# Designing a minibinder for ferredoxin-thioredoxin reductase

Our target was the catalytic chain of a eukaryotic ferredoxin-thioredoxin reductase.

Target sequence: MDLKNTKKVAQKNKLEKGTRIKEMHNFAELYAKKTNTFFCLDPSITSVIISGLADYKERYELPLCPCRNFRSERVEIELNFWICPCVAMRERKECHCKLFVRPEDPDASQTQKIPLSTVYHNLIYNLYT

Starting binder: SEEEELIEAAVRLLIRAGIFKTEAQVRRFFAEGRYSERFVRLIREWGEQEREYDRRYDREREEYRRRRLGQ

Predicted structure:
Amino acid sequence: MDLKNTKKVAQKNKLEKGTRIKEMHNFAELYAKKTNTFFCLDPSITSVIISGLADYKERYELPLCPCRNFRSERVEIELNFWICPCVAMRERKECHCKLFVRPEDPDASQTQKIPLSTVYHNLIYNLYT
Amino acid sequence: SEEEELIEAAVRLLIRAGIFKTEAQVRRFFAEGRYSERFVRLIREWGEQEREYDRRYDREREEYRRRRLGQ
């Protein structure tokens, strides 16, 4: 039995999950700026969606839309319709998760930035505020 | 019921986001009532879009697939 390798794999998996969150956080800020869209007034939504994108990227190497319940993730990866930024967002600035919010939308904040520490905090504590 | 639909939508999103690991944890969270009205509304909207997915997007998906594959 290889107990050292088991602990090493577990520590590596935690680091890779944190890396995926950082990747999706960076993507979200850059894309909001590129498209002149804004994060949600409730930053817990932004945090949850970033985490969902990171989870899909961890599992499938591509960030499928976390607001969808796919019949087959493999089919959706091949079709590339729901890989974030999805076709609706790319073509019409329609993000149904409200990660990217058009400025005229009453759910839009005035910011295209969210501190990474806020993302982590909201993933642990935001459901109690 | 509307409450069960909210919980089902929240289970998919909140477990995927790593905030909760099980449906029981999600149900306890909603039973405790510690969430904003905007959060709840947006979760419900997400669940509603999920139920309408095929109707709203099948034609657009097929058109996109044909254009993207180029033939």
């Amino acid at each position: 039995m290889d107990l050292k390798n088991t602990k090493k794999v577990a520590q590596k998996n935690k680091l890779e999950k944190g890396t995926r969150i950082k990747e999706m956080h960076n993507f979200a800020e850059l894309y909001a700026k590129k498209t002149n869209t804004f994060f949600c007034l409730d930053p817990s939504i932004t945090s949850v969606i970033i985490s969902g994108l990171a989870d899909y990227k961890e599992r499938y190497e591509l960030p499928l839309c976390p607001c969808r319940n796919f019949r087959s993730e493999r089919v959706e990866i091949e079709l590339n319709f729901w890989i974030c930024p999805c076709v609706a967002m790319r073509e019409r600035k329609e993000c149904h998760c409200k990660l990217f919010v058009r400025p005229e939308d009453p759910d839009a904040s005035q910011t295209q930035k969210i501190p990474l520490s806020t993302v982590y905090h909201n993933l642990i504590y935001n459901l109690y505020t | 019921s509307e409450e069960e639909e909210l919980i089902e939508a929240a289970v998919r999103l909140l477990i995927r986001a790593g905030i909760f690991k099980t449906e029981a944890q999600v149900r306890r969270f909603f039973a405790e009532g510690r969430y904003s009205e905007r959060f709840v509304r947006l979760i419900r909207e997400w669940g509603e879009q999920e139920r309408e997915y095929d109707r709203r997007y099948d034609r657009e998906r097929e058109e996109y697939r044909r254009r993207r594959l180029g033939q």

Every structure and binding outcome here came from computation, not experiment.

## 1. R38Q

We began in the binder's third helix with R38Q, which was predicted to leave stability about unchanged. Arginine had rested against target L41 and formed a salt bridge with D107. Glutamine instead hydrogen-bonded to target D107 and the backbones of L41, D42 and D107, apparently an even trade. The starting sequence remained our working design.

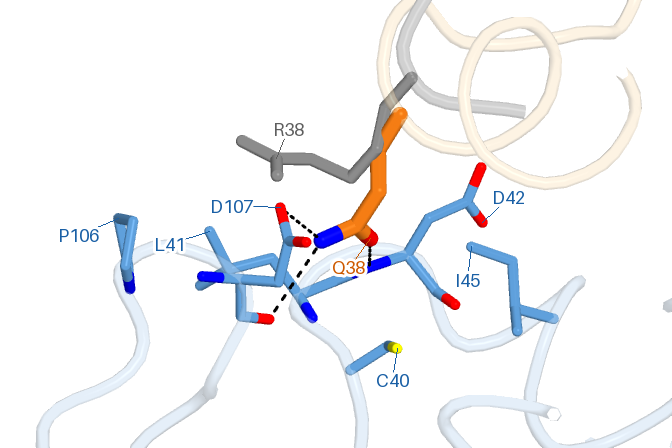
R38Q, with the old side chain gray, the new one orange, and target residues including L41, D42 and D107 blue. These views use one predicted model apiece and draw its polar contacts as dashes; the text goes by what most predictions agree on, which may be fewer bonds.

## 2. S36A

S36A, in the loop before that helix, was expected to reduce affinity. Alanine has no hydroxyl, so serine's hydrogen bond to target D42 disappeared without replacement. That loss was the likely cost, and serine stayed.

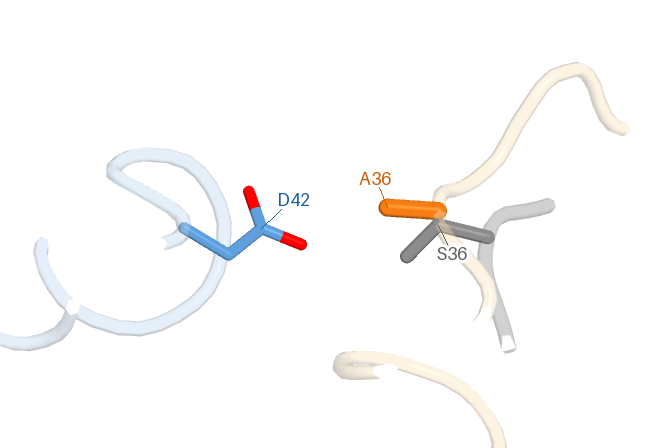
S36A beside target D42.

## 3. Y64M

Near the end of helix 3, Y64M made little difference to predicted affinity and was not kept. Methionine preserved tyrosine's packing against target F81 and V87 and also reached L79 and N80. This largely hydrophobic patch seemed not to require a ring.

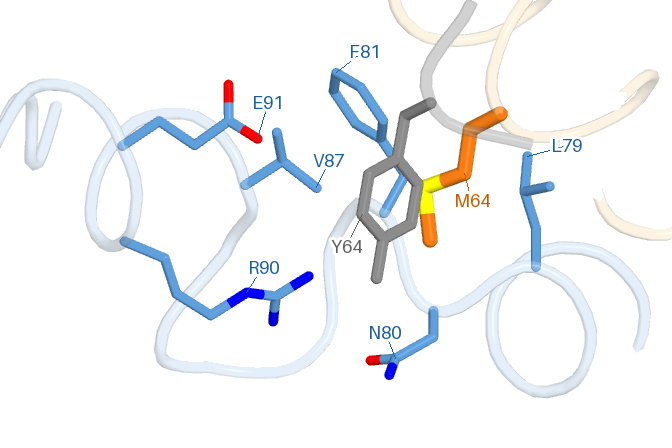
Y64M among target L79, N80, F81 and V87.

## 4. E60Y

One turn earlier, E60Y also left predicted stability much the same. Glutamate's salt bridge to target R92 gave way to broader packing and a hydrogen bond with target E91, whose negative charge had sat close to its own. Gains and losses plausibly cancelled, and glutamate remained.

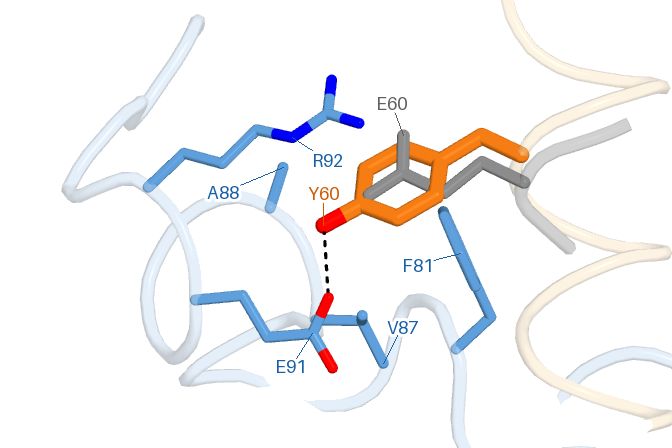
E60Y with target F81, V87, A88, E91 and R92.

## 5. F39N

F39N, early in helix 3, was predicted to destabilize the complex severely. Phenylalanine had covered S44, I45 and V48 on a target helix; with asparagine, the binder could not be placed reliably. A small polar amide was probably a poor match for that mostly nonpolar surface, and the variant was dropped.

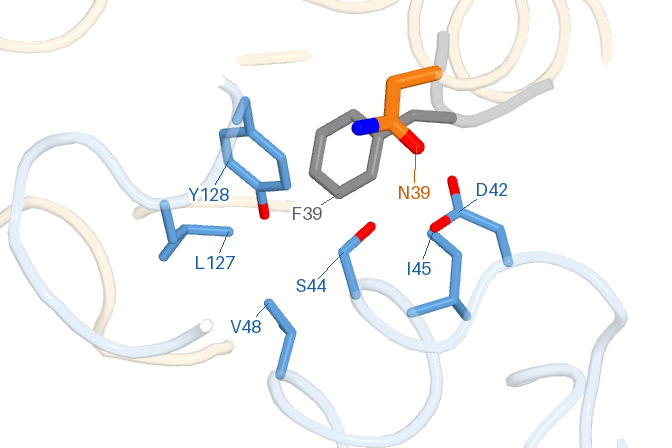
F39N with target S44, I45 and V48.

## 6. F29Y, R38Q and W46I

Next came F29Y in helix 2 with R38Q and W46I in helix 3, together predicted to stabilize the complex. Where phenylalanine had grazed target L127, tyrosine packed against it and hydrogen-bonded to the backbone of N126. Isoleucine kept tryptophan's contact with target C67 and added I45 and C97. Glutamine gave up the salt bridge to target D107 and lay against D42.

R38Q alone had been neutral, which hinted at the other two substitutions, but we could not assign the credit. All three entered the working design.

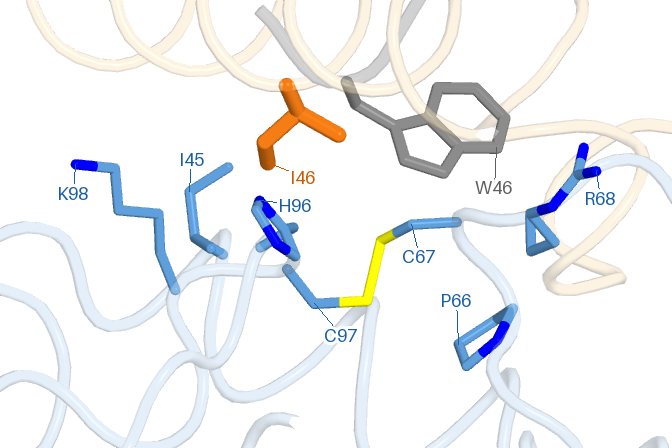
W46I with target I45, C67, C97 and their neighbours.

## 7. D54S

D54S, midway along helix 3, was expected to enhance affinity and was carried forward. You might find that surprising, since aspartate had formed a salt bridge with target R68, which serine hardly reached. Elsewhere, though, binder R12 gained a hydrogen bond to the target's C67 backbone, and binder Y29 and R34 met target Y128, while some other packing was lost. The benefit may therefore have been indirect.

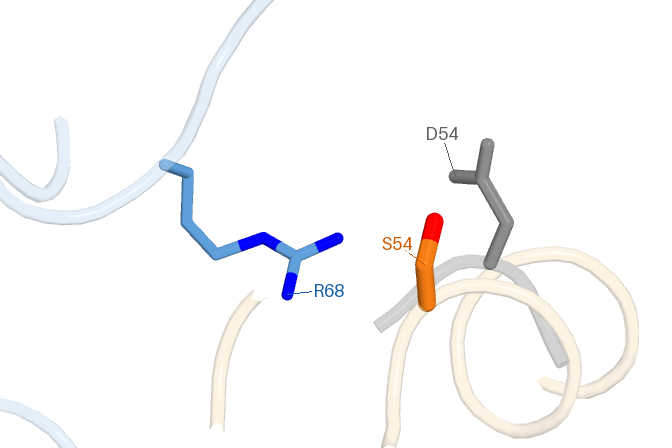
D54S beside target R68.

## 8. Y53R

Next door, Y53R was predicted to stabilize the complex further. Tyrosine had leaned on target H96, whereas arginine lay along target E94 and formed a salt bridge with it. A long, positive side chain seemed to suit this acidic loop residue, and R53 joined the working design.

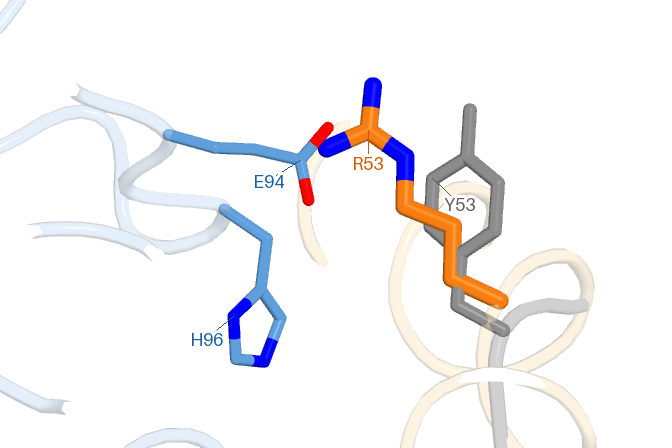
Y53R with target E94 and H96.

## 9. R16L, I46V and Q49N

Combining R16L in helix 1 with I46V and Q49N in helix 3 was expected to reduce affinity sharply. Arginine had hydrogen-bonded to target Y56 and N69 and the backbones of P66 and R68; leucine merely touched N69. The smaller valine lost target I45 and K98, while binder position 49 stayed marginal. Losing arginine's network was a plausible cause, though not an isolated one, and none of the three was kept.

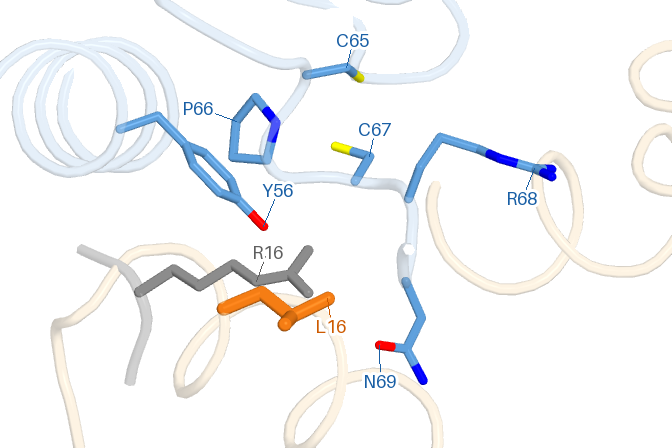
R16L with target Y56, P66, R68 and N69.

## 10. Q49K

Q49K alone was predicted to destabilize the complex greatly and was discarded. Glutamine had only brushed target H96 and K98, yet the lysine variant had no dependable binding arrangement. Repulsion from target K98 was conceivable, but the contacts did not explain so large an effect.

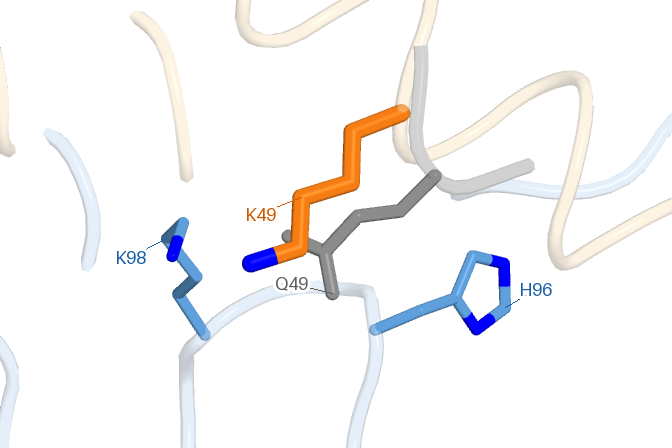
Q49K overlaid on the earlier design's pose, near target H96 and K98.

## 11. Y57D

Further along helix 3, Y57D was expected to reduce affinity substantially. Tyrosine had packed against target W82 and H96 and hydrogen-bonded to E94. Aspartate kept only W82 of these and paired with target R68, while binder D58 lost its own bridge to that arginine. Moving a salt bridge apparently could not repay the missing ring, so tyrosine stayed.

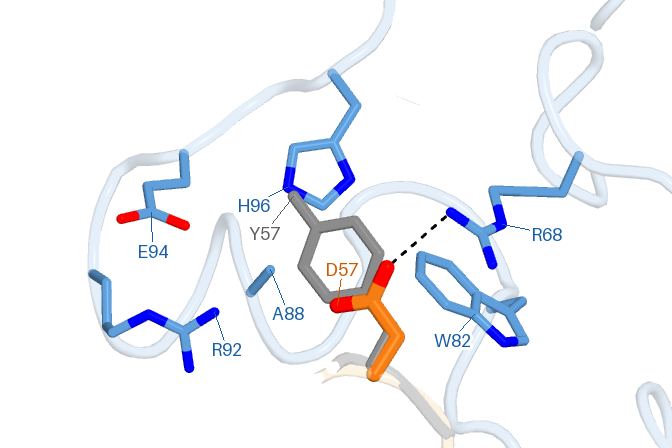
Y57D with target R68, W82, E94 and H96.

## 12. Y35Q, E52R and R53Y

The loop substitution Y35Q, joined by E52R and R53Y in helix 3, was predicted to destabilize the complex and was set aside. Binder positions 35 and 52 made little or no contact before or after. Restoring tyrosine removed the salt bridge to target E94, consistent with variant 8, although binder R34 also lost its backbone hydrogen bonding to target T129.

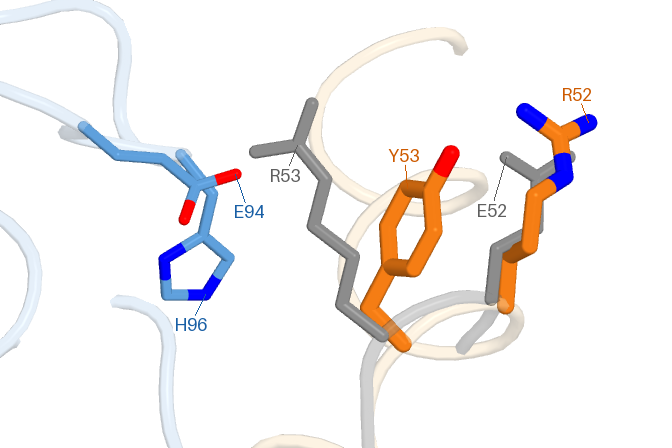
R53Y and E52R with target E94 and H96.

## 13. Y29E, I46Y and R61Y

Y29E in helix 2, with I46Y and R61Y in helix 3, was expected to reduce affinity greatly. Glutamate let go of target L127 and Y128, and the bulkier binder Y46 retained only target C67. Binder Y61 packed broadly but replaced a salt bridge to target E76 with a hydrogen bond. The whole binder shifted, blame could not be apportioned, and the working design stood.

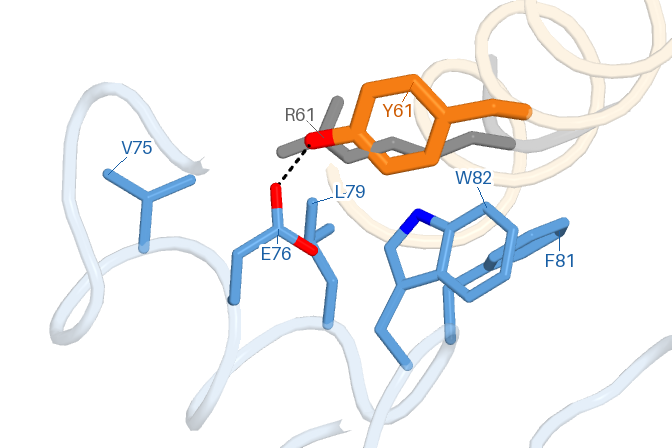
R61Y with target E76, L79, F81 and W82.

## 14. A17M

Back in helix 1, A17M was predicted to destabilize the complex markedly. Alanine had sat against target V48, its backbone hydrogen-bonded to S51. Methionine contacted target I49 and P66 instead, and binder R16 lost its packing against target Y56 and P66. There was probably too little room for a long side chain, and alanine was retained.

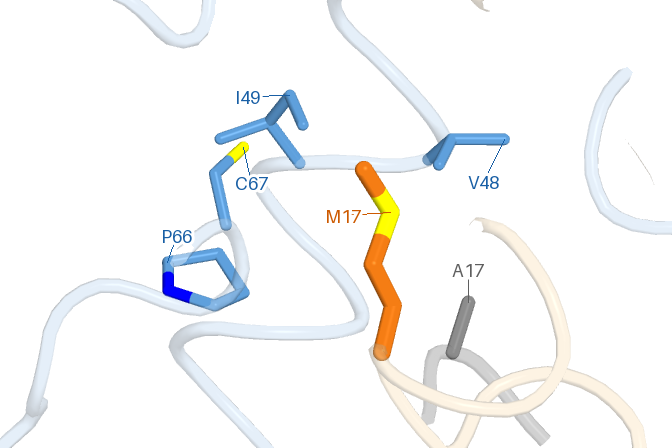
A17M, with the old binder overlaid on the new pose, near target V48, I49, P66 and C67.

## 15. Y29E, E32Q and E50D

A large reduction in affinity was expected from Y29E and E32Q in helix 2 together with E50D in helix 3. All three positions lost stable contact, including binder E32's hydrogen bond to target Y128 and binder E50's salt bridge to target R68. Aspartate kept the charge but perhaps lacked the reach. The effects could not be separated, and nothing was carried forward.

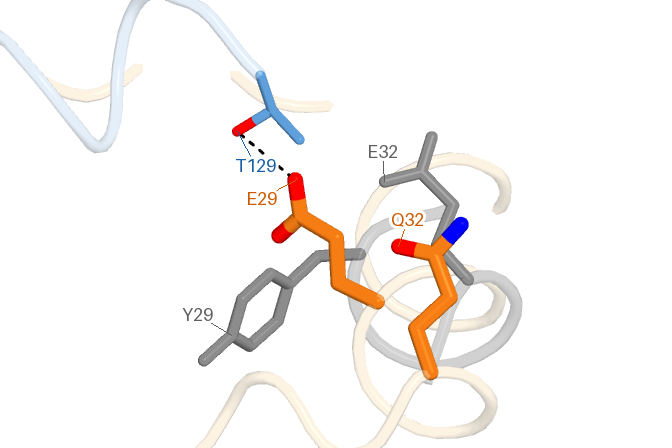
Y29E and E32Q near target T129, with the old binder overlaid on the new pose.

## 16. F39Y, E45H and I46E

Within helix 3, F39Y, E45H and I46E were together predicted to destabilize the complex severely. Binder F39 and I46 had both packed around target I45, and binder E45 had paired with target K98. No trustworthy pose emerged for the variant, so we could only suspect that added polarity and the lost charge pair were responsible. It was not adopted.

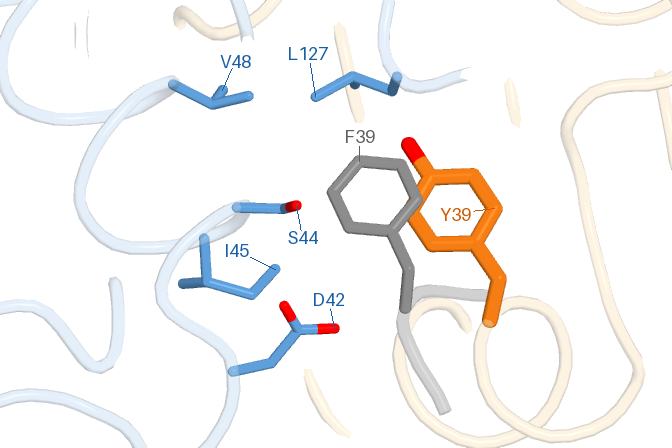
F39Y overlaid on the earlier design's pose, near target S44, I45, V48 and L127.

## 17. Q38R, Y57R and R61Y

Another helix 3 combination, Q38R, Y57R and R61Y, was expected to reduce affinity steeply. The binder moved, and its position 38 lost target L41 and D42. Binder R57 left target W82 and H96 and approached R68, a potentially repulsive pairing, while binder Y61 again hydrogen-bonded to target E76. This echoed variant 11 without isolating a cause, and the working design was unchanged.

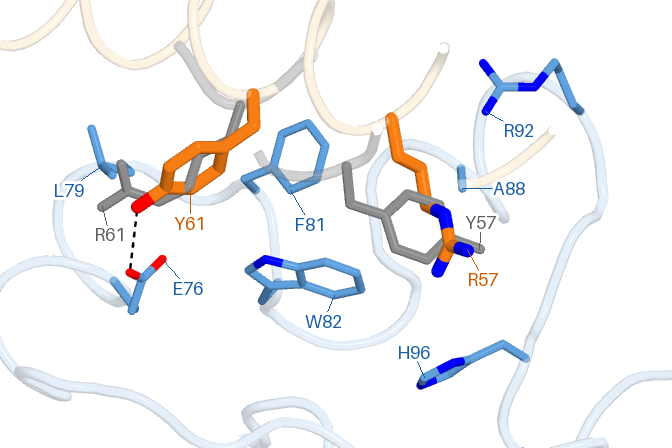
Y57R and R61Y with target E76, F81, W82, A88 and H96.

## 18. Y29E

On its own, Y29E was predicted to destabilize the complex greatly and was rejected. Tyrosine had packed against target L127 and Y128 and hydrogen-bonded to the L127 backbone; glutamate held no lasting contact. A carboxylate presumably could replace neither the ring nor its hydrogen-bond donor. This substitution could thus have accounted for variants 13 and 15, so their other substitutions remained unjudged.

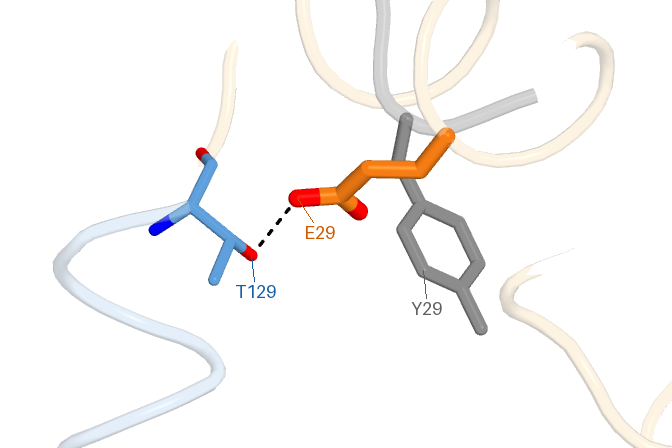
Y29E near target T129, with the old binder overlaid on the new pose.

## 19. L13V, A17G and F20W

L13V and A17G in helix 1, with F20W in the following loop, were expected to reduce affinity heavily. These positions lost target C67, V48 and N126, respectively, as the binder changed its placement. Smaller side chains and a helix-loosening glycine may have undermined the packing, though the bulky tryptophan could also have contributed. None was kept.

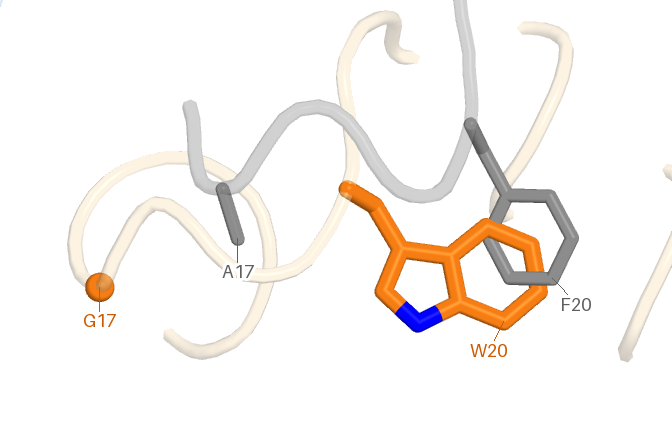
A17G and F20W, with the old binder overlaid on the new pose and no target residue near enough to draw.

## What this target wanted

The best design was variant 8, carrying F29Y, R38Q, W46I, Y53R and D54S. Together these were predicted to stabilize the complex greatly relative to the start, with a confidently modelled interface.

Final sequence: SEEEELIEAAVRLLIRAGIFKTEAQVRRYFAEGRYSEQFVRLIREIGEQERERSRRYDREREEYRRRRLGQ

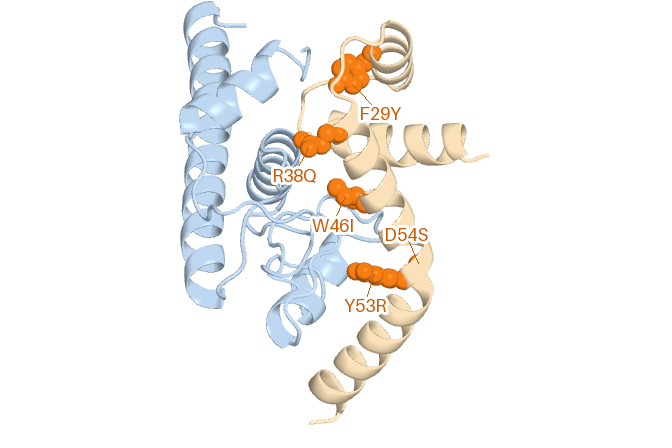
The final complex, with the target pale blue, the binder pale orange and the substituted side chains as orange spheres.

So what did the predictions favor? First, nonpolar packing around target I45, V48 and C67, with phenylalanine at binder position 39, a small alanine at 17 and, less certainly, isoleucine at 46. Second, tyrosines that could both pack and hydrogen-bond: binder Y29 against the target's tail, and binder Y57 against target W82, E94 and H96.

Third, they favored well-placed polar groups: binder R53 opposite target E94, S36 in the binder's loop, and probably binder R16 along the target's P66 to N69 loop. A salt bridge was no guarantee, however, since serine outperformed aspartate at binder position 54. Binder positions 38, 60 and 64 each tolerated an alternative.

The predictions argued against acidic replacements for binder Y29 or Y57, a small polar residue at 39, a long side chain at 17, and lysine at 49.